# Reshaping a minibinder against a DUF3455 protein

The target was a DUF3455 domain-containing protein from Pseudomonadota.

Target sequence: MRIHPTTRFATAGLAVSAAALLAACGSMSGPAGMAFSQAGLPASIQVPAGNRVALETVGKGEILYECRDKAGMPGQVEWTFVGPEARLMDRAGKQVGRYYGPPATWESSDGSKLTATQLAVAPSGPTSLPYQLVKANPAMGTGAMTGVTYIQRVALQGGVAPTTMACTASGKGQRVTVPYQADYIFWKAA

Starting minibinder: MKLTKEQQEKLIQKLYSLVDYAVYQEYGSPPEFENPEKVYKKIADIRIKSYKAIREFVKEISK

The two are predicted to dock like this:
């Protein structure tokens, strides 16, 4: 099966999100084991024992940045992280929610939603946002988000501040978005 | 061999950018914190110390 989105450039227009997973054996469930495993992740962002994976999603969207004064350096400016806006897709490519903020909010298509407290981050690479572990606050509404204990952000691509468009003092207040993708793995008590 | 003053400043600015990248990777996405001002203060403290140390070191080795 080929997906492709090669959307290279914006242009195109259509990325095909699920195809990246289908190159291995195992067609609709992914690898033969079928289960996400956190064992290869940095220890600091692993979910504690006593929890199980309840939902795996692929978040695709954008991070908003604003050109603001640089913290600690009056008179200098930088692109400052403002917040995300992403669709959450299941492994079959069906949209099952949204991720947006501030504050960081994961909302299911069934209307249940939650916020969280960050427990840890870990570097993922120079061009992508860090790995992240958050502890879920109690969900609002009843549905897929009810009983979620932790969320991990993994499999990151992009989302860092732009390097090809300058934030200058005369451009303070300018906003830009950058594309990103990450898997959001939702856990519940085992 | 000595760097020109222009080369020294370019080097300093590249090292500053590395510091900025490192603090961003360390503190993640500040809007997810309940008190982002505390996170920005930590970032500011790290930058002030690191930028000063970088500039002093480059000047010292360029004498």
């Amino acid at each position: 099966m080929r997906i492709h989105p090669t959307t290279r450039f914006a242009t195109a227009g259509l990325a095909v999100s699920a195809a990246a997973l289908l190159a291995a054996c195992g067609s609709m469930s992914g690898p033969a084991g079928m289960a996400f495993s956190q064992a290869g992740l940095p220890a600091s962002i692993q979910v504690p024992a006593g929890n199980r994976v309840a939902l795996e999603t692929v978040g695709k969207g954008e991070i908003l940045y604003e050109c603001r004064d640089k913290a600690g350096m009056p008179g200098q400016v930088e692109w400052t992280f403002v917040g995300p806006e992403a669709r959450l897709m299941d492994r079959a490519g069906k949209q099952v929610g949204r991720y947006y903020g501030p504050p960081a909010t994961w909302e299911s298509s069934d209307g249940s939603k939650l916020t969280a407290t960050q427990l840890a981050v870990a570097p993922s690479g120079p061009t992508s946002l860090p790995y992240q572990l958050v502890k879920a606050n109690p969900a609002m509404g009843t549905g897929a988000m009810t009983g979620v204990t932790y969320i991990q952000r993994v499999a990151l691509q992009g989302g860092v501040a732009p390097t090809t468009m300058a934030c200058t003092a005369s451009g303070k207040g300018q906003r830009v978005t950058v594309p990103y993708q990450a898997d959001y793995i939702f856990w519940k008590a085992a | 061999m000595k760097l020109t003053k222009e080369q020294q400043e370019k080097l300093i600015q590249k090292l500053y950018s590395l510091v900025d990248y490192a603090v961003y990777q360390e503190y993640g996405s500040p809007p997810e914190f309940e008190n982002p001002e505390k996170v920005y203060k930590k970032i500011a403290d790290i930058r002030i110390k690191s930028y000063k140390a970088i500039r002093e070191f480059v000047k010292e080795i360029s004498k």

All structures and binding effects here were predicted by computation, and none was measured.

## 1. Positions 24 and 47

Changing the binder's tyrosine 24 to isoleucine and arginine 47 to glutamine made the modelled interaction far weaker than that of the starting design, which remained the reference. No reliable complex emerged. Tyr24 had lacked steady target contacts, whereas Arg47 had lain against target Lys70 and Met73, hydrogen-bonded to the Ala71 backbone and formed a salt bridge with Glu78. Losing that charge was a plausible cause, though the changes were not separated.

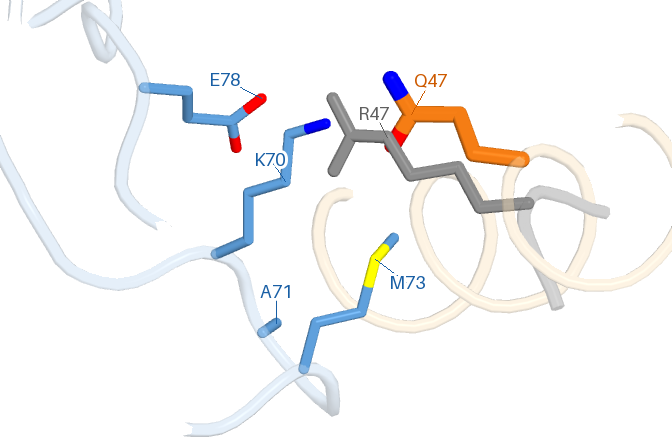
Arginine 47 (gray) to glutamine (orange), with target Lys70, Ala71, Met73 and Glu78 in blue. Each close-up shows one of several predicted models, with close polar atoms joined by dashes; the discussion ignores those that don't recur across predictions.

## 2. Position 21

Tyrosine 21 to phenylalanine was predicted to be tolerated, but brought no gain and was not kept. Removing the hydroxyl cost a hydrogen bond to the target's Gly125 backbone, while the ring still rested on Pro126. That bond may have mattered little, or a new salt bridge from binder Glu32 to target Arg153 may have compensated.

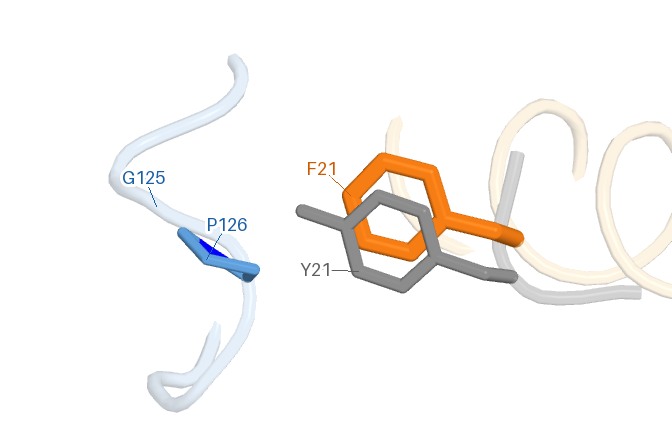
Tyrosine 21 to phenylalanine, beside target Gly125 and Pro126.

## 3. Position 40

With tyrosine 40 changed to histidine, the candidate was more likely to bind, by the model, and became the reference. Either ring, projecting from the second helix, touched Ala71 in a target loop. Binder Ile43 now reached Ala71 too, although binder Tyr21 and Ile48 lost their packing with target Pro126 and Met73, respectively. The smaller ring perhaps let the helix settle differently against the loop.

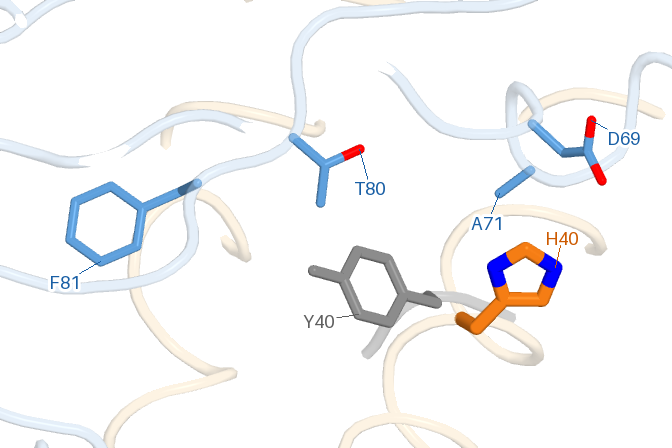
Tyrosine 40 to histidine, with target Asp69, Ala71, Thr80 and Phe81.

## 4. Position 43

Isoleucine 43 to phenylalanine was predicted to be severely damaging and was dropped. Isoleucine had sat against target Ala71, but the new candidate could not be placed with confidence. A long, rigid aromatic side chain may not have fitted between helix and loop.

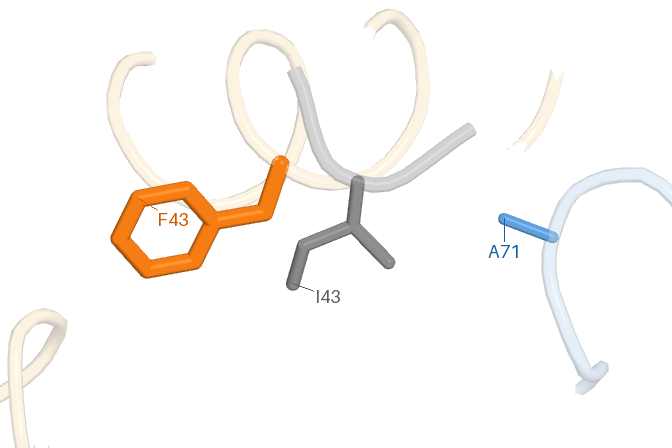
Isoleucine 43 to phenylalanine, next to target Ala71.

## 5. Position 47

The modelled interaction got much weaker on changing arginine 47 to alanine, so the reference stood. No dependable binding arrangement remained. A methyl group can replace neither the salt bridge to target Glu78 nor the hydrogen bond to the Ala71 backbone, and this isolated change suggested that Arg47 anchored the second helix.

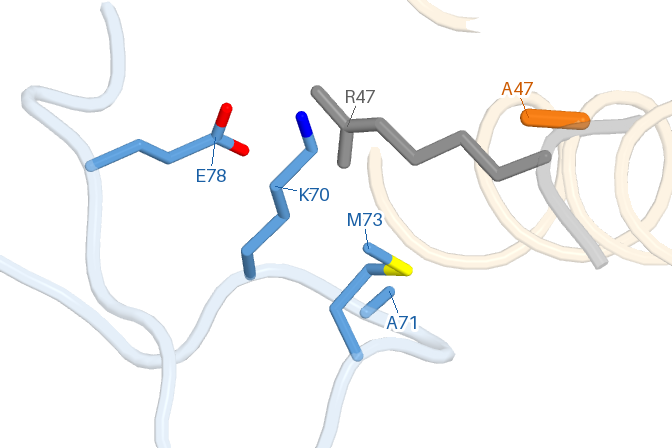
Arginine 47 to alanine, with target Lys70, Ala71, Met73 and Glu78.

## 6. Position 44

Changing alanine 44 to leucine left the candidate far less likely to bind, by the model, and it was discarded. Alanine had tucked against target Ala71, whereas with leucine the binder's placement was uncertain. The loop probably passed too close for a bulky, branched side chain.

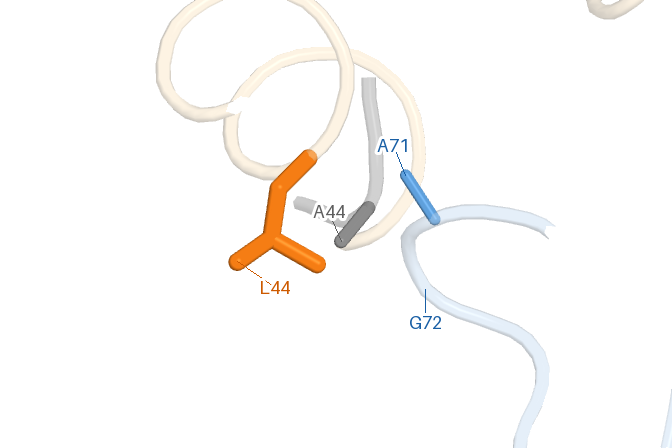
Alanine 44 to leucine, beside target Ala71 and Gly72.

## 7. Positions 32 and 47

Together, glutamate 32 to aspartate and arginine 47 to glutamate were predicted to be highly damaging, and neither was kept. The model found no convincing complex. Glu32, on the first helix, had touched target Phe81, Pro84 and Ala104 and hydrogen-bonded to Tyr99, which a shorter aspartate might not reach. Reversing the charge at 47 would also set an acid opposite target Glu78. Either change could have contributed.

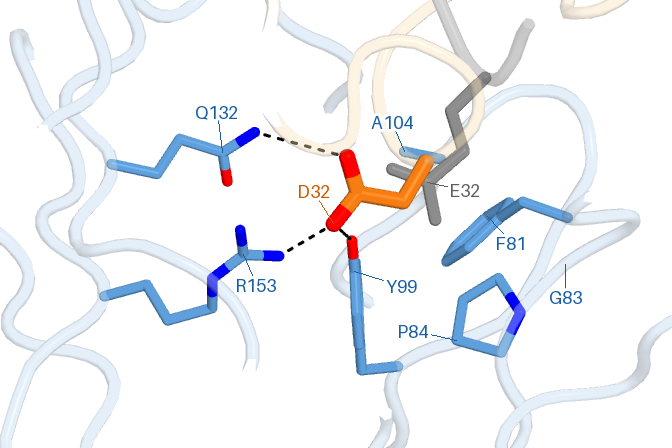
Glutamate 32 to aspartate, with target residues including Phe81, Pro84, Tyr99 and Ala104.

## 8. Positions 30 and 44

Proline 30 to leucine with alanine 44 to serine strengthened the modelled interaction, and both entered the reference. Proline had only grazed Gln118 on a target strand, while leucine packed against it. Ser44 kept the contact with target Ala71 and added a hydrogen bond to the Gly72 backbone, offering a hydroxyl with little extra bulk. Both looked useful, but their shares of the gain were unknown.

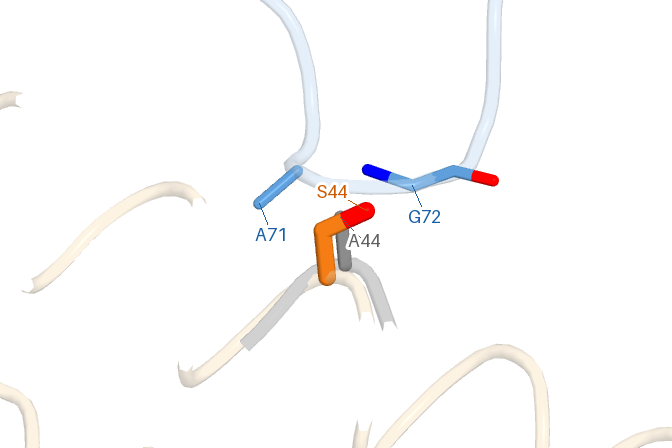
Alanine 44 to serine, beside target Ala71 and Gly72.

## 9. Position 25

The candidate changing glutamine 25 to tryptophan was less likely to bind, by the model, and was set aside. In the reference, this first-helix glutamine had brushed the target around Pro123, Ser128 and Pro130. Tryptophan lay against Pro123, Gly125 and Pro130, and binder Tyr24 and Ser29 gained contacts too. The added contacts did not explain the decline.

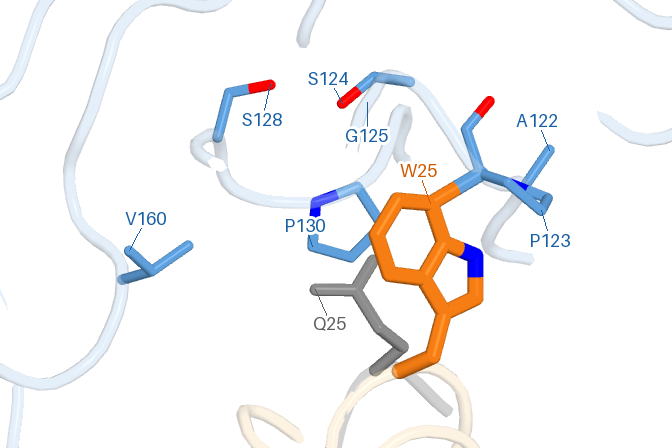
Glutamine 25 to tryptophan, with target residues including Pro123, Gly125, Ser128 and Pro130.

## 10. Positions 32 and 51

Glutamate 32 to isoleucine plus tyrosine 51 to glutamate left the modelled interaction about level, and the reference was retained. Ile32 lost the hydrogen bond to target Tyr99, but preserved the packing and the backbone hydrogen bond with Ala104, and also reached Pro102. Glu51 gave up tyrosine's hydrogen bond to target Lys70 and most of its contact with Met73, which binder Tyr16 now touched. New nonpolar packing may have offset the lost bonds.

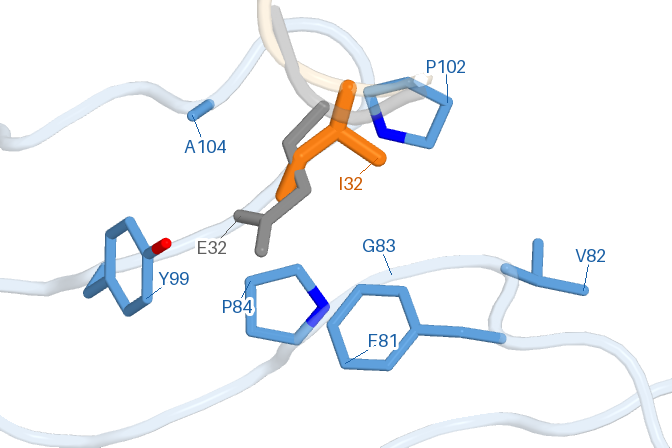
Glutamate 32 to isoleucine, with target residues including Phe81, Pro84, Tyr99, Pro102 and Ala104.

## 11. Positions 29 and 47

Pairing serine 29 to glutamine with arginine 47 to leucine was predicted to be damaging, and the pair went no further. Gln29 stayed against target Phe81 and added a hydrogen bond to Arg153. Leu47 merely skimmed target Ala71 and could not supply arginine's polar bonds, a loss that probably outweighed any benefit at 29.

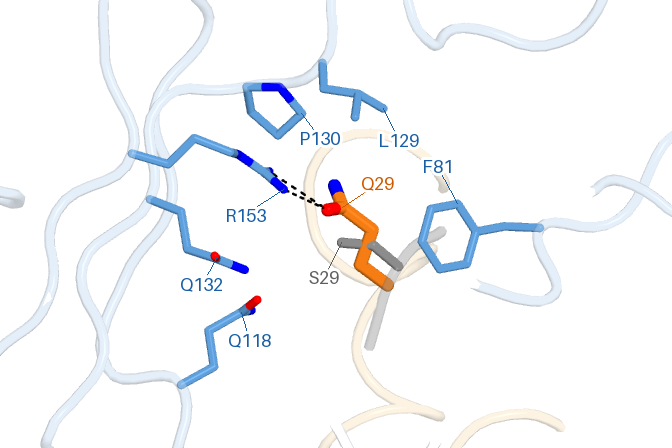
Serine 29 to glutamine, with target residues including Phe81, Gln118 and Arg153.

## 12. Positions 26 and 30

After changing glutamate 26 to aspartate and leucine 30 to isoleucine, the modelled interaction got far weaker, so both were rejected. Locally, little looked amiss: Asp26 made a backbone hydrogen bond to target Gln118, which glutamate had scarcely touched, and Ile30 still packed there. However, binder Glu32 lost its contacts with target Phe81, Pro84 and Tyr99. These conservative swaps, both to residues less favorable in helices, may have shifted the neighboring backbone.

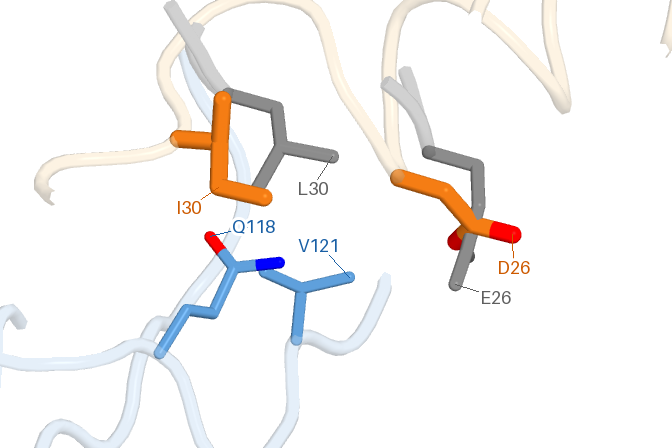
Leucine 30 to isoleucine and glutamate 26 to aspartate, with target Gln118 and Val121.

## 13. Position 33

Phenylalanine 33 to leucine made binding much less likely, by the model, and phenylalanine stayed. Its ring had spread across target Ala104, Trp106, Ala116, Thr117, Gln118, Gln132 and Val134, a surface formed mostly by strands. Leucine reached only Ala104, Trp106 and Gln118. Being hydrophobic was apparently not enough without the ring's breadth.

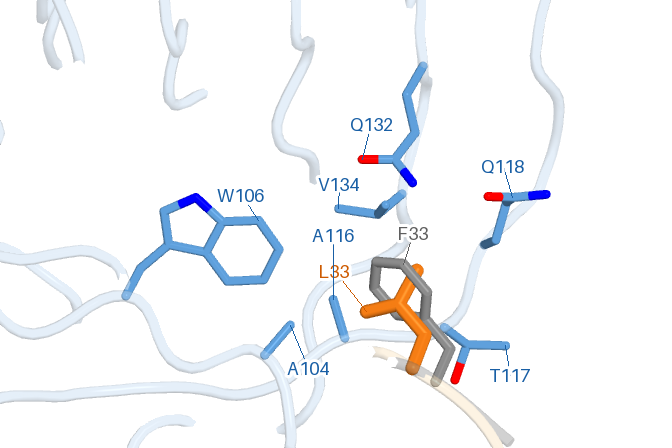
Phenylalanine 33 to leucine, with target Ala104, Trp106, Ala116, Thr117, Gln118, Gln132 and Val134.

## 14. Positions 24 and 29

Tyrosine 24 to arginine combined with serine 29 to glycine was predicted to be advantageous, giving a new reference. Tyr24 had lightly touched target Phe81, while arginine had no lasting partner. Ser29 had rested on the same ring, which glycine hardly met. These reduced contacts did not account for the gain, and neither change was tested alone.

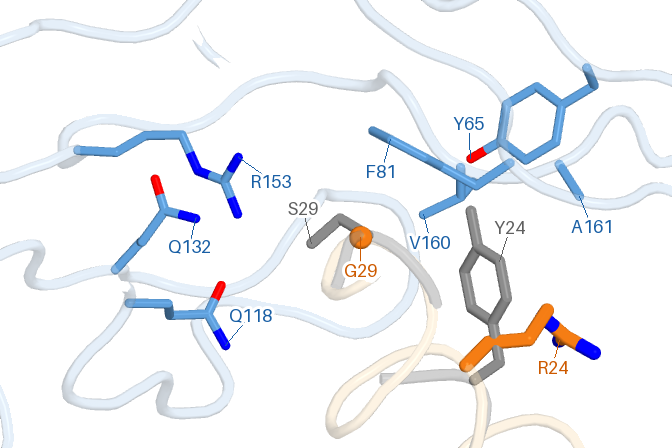
Tyrosine 24 to arginine and serine 29 to glycine, with target residues including Phe81, Gln118, Arg153 and Val160.

## 15. Positions 20 and 32

Aspartate 20 to serine with glutamate 32 to lysine greatly weakened the modelled interaction, and the reference held. The candidate had no well-defined position on the target. Serine could not reproduce Asp20's salt bridge to target Lys70, and lysine reversed the charge of the side chain that had bonded to target Tyr99. Either or both may have been responsible.

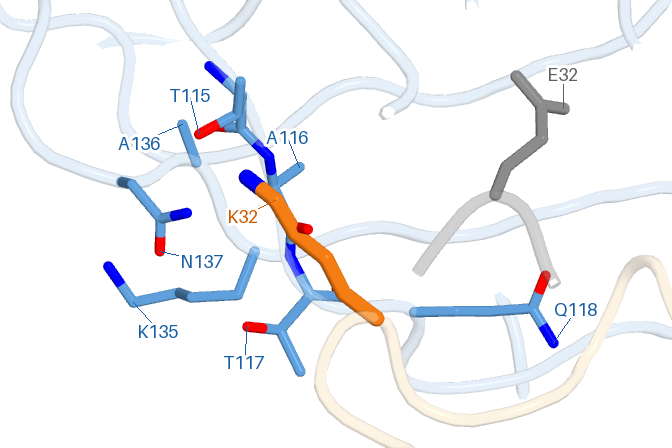
Glutamate 32 to lysine, with the candidate overlaid on the earlier design's pose and target residues including Thr115, Gln118 and Lys135.

## 16. Positions 43 and 47

Changing isoleucine 43 to valine and arginine 47 to alanine was predicted to be very damaging, and neither was adopted. Val43 still met target Ala71, but Ala47 only grazed Ala71 and Gly72, without the salt bridge to Glu78. Binder Tyr21, Gln25 and Tyr51 also lost hydrogen bonds to the target, suggesting that arginine had helped position both helices.

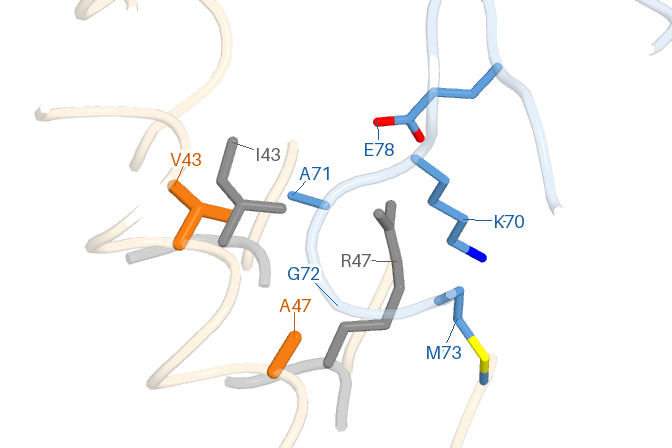
Arginine 47 to alanine and isoleucine 43 to valine, with target Lys70, Ala71, Gly72, Met73 and Glu78.

## 17. Position 48

Isoleucine 48 to threonine was predicted to be tolerated, with no advantage, and was not carried forward. Threonine kept the contact with target Gly72 and added one with Met73. A smaller, more polar side chain with similar branching seemed to serve equally well.

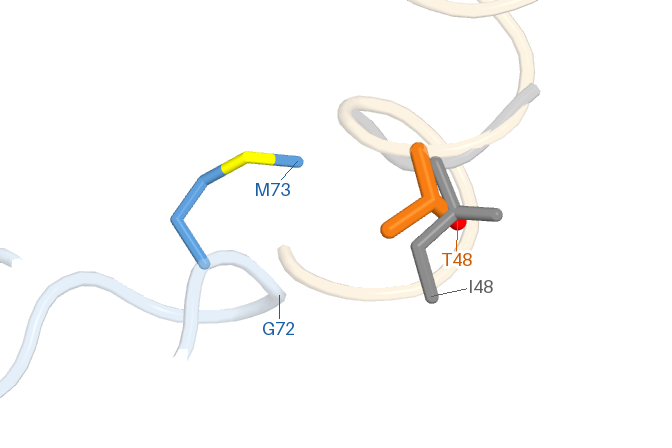
Isoleucine 48 to threonine, with the old binder overlaid on the new pose beside target Gly72 and Met73.

## The resulting design

The best design was candidate 14, which was far more likely to bind than the starting sequence, by the model. It carried tyrosine 24 to arginine, serine 29 to glycine, proline 30 to leucine, tyrosine 40 to histidine and alanine 44 to serine, and its interface was predicted with confidence.

Final sequence: MKLTKEQQEKLIQKLYSLVDYAVRQEYGGLPEFENPEKVHKKISDIRIKSYKAIREFVKEISK

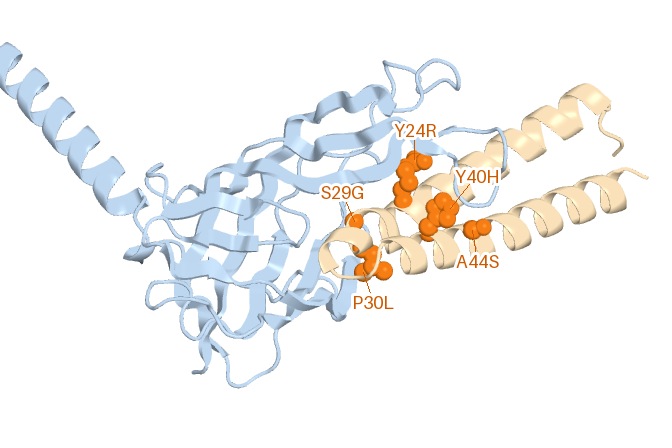
The final complex, with the target pale blue, the binder pale orange and side chains that differ from the start as orange spheres.

## What this target wants from a binder

Against the target's Lys70 to Met73 loop, the predictions favored arginine at binder position 47, bonding to the loop backbone and nearby Glu78. Every candidate without it fared worse. Around it they favored histidine at 40, isoleucine at 43 and a small residue such as serine at 44, while 48 accepted threonine. Binder Asp20 and Tyr51 supplied polar partners for target Lys70, though neither was tested alone.

On the first helix, the predictions favored a broad aromatic ring at 33, over the strands around target Trp106. Leucine at 30, arginine at 24 and glycine at 29 were favored as parts of pairs. Position 21 tolerated losing its hydroxyl with the ring retained, and 32 accepted glutamate or, in one paired change, isoleucine, both packing against target Phe81 and Pro84.

The predictions argued against replacing binder Arg47, shrinking Phe33, or adding bulky side chains at 25, 43 or 44. They also disfavored combining Asp26 with Ile30, or Ser20 with Lys32.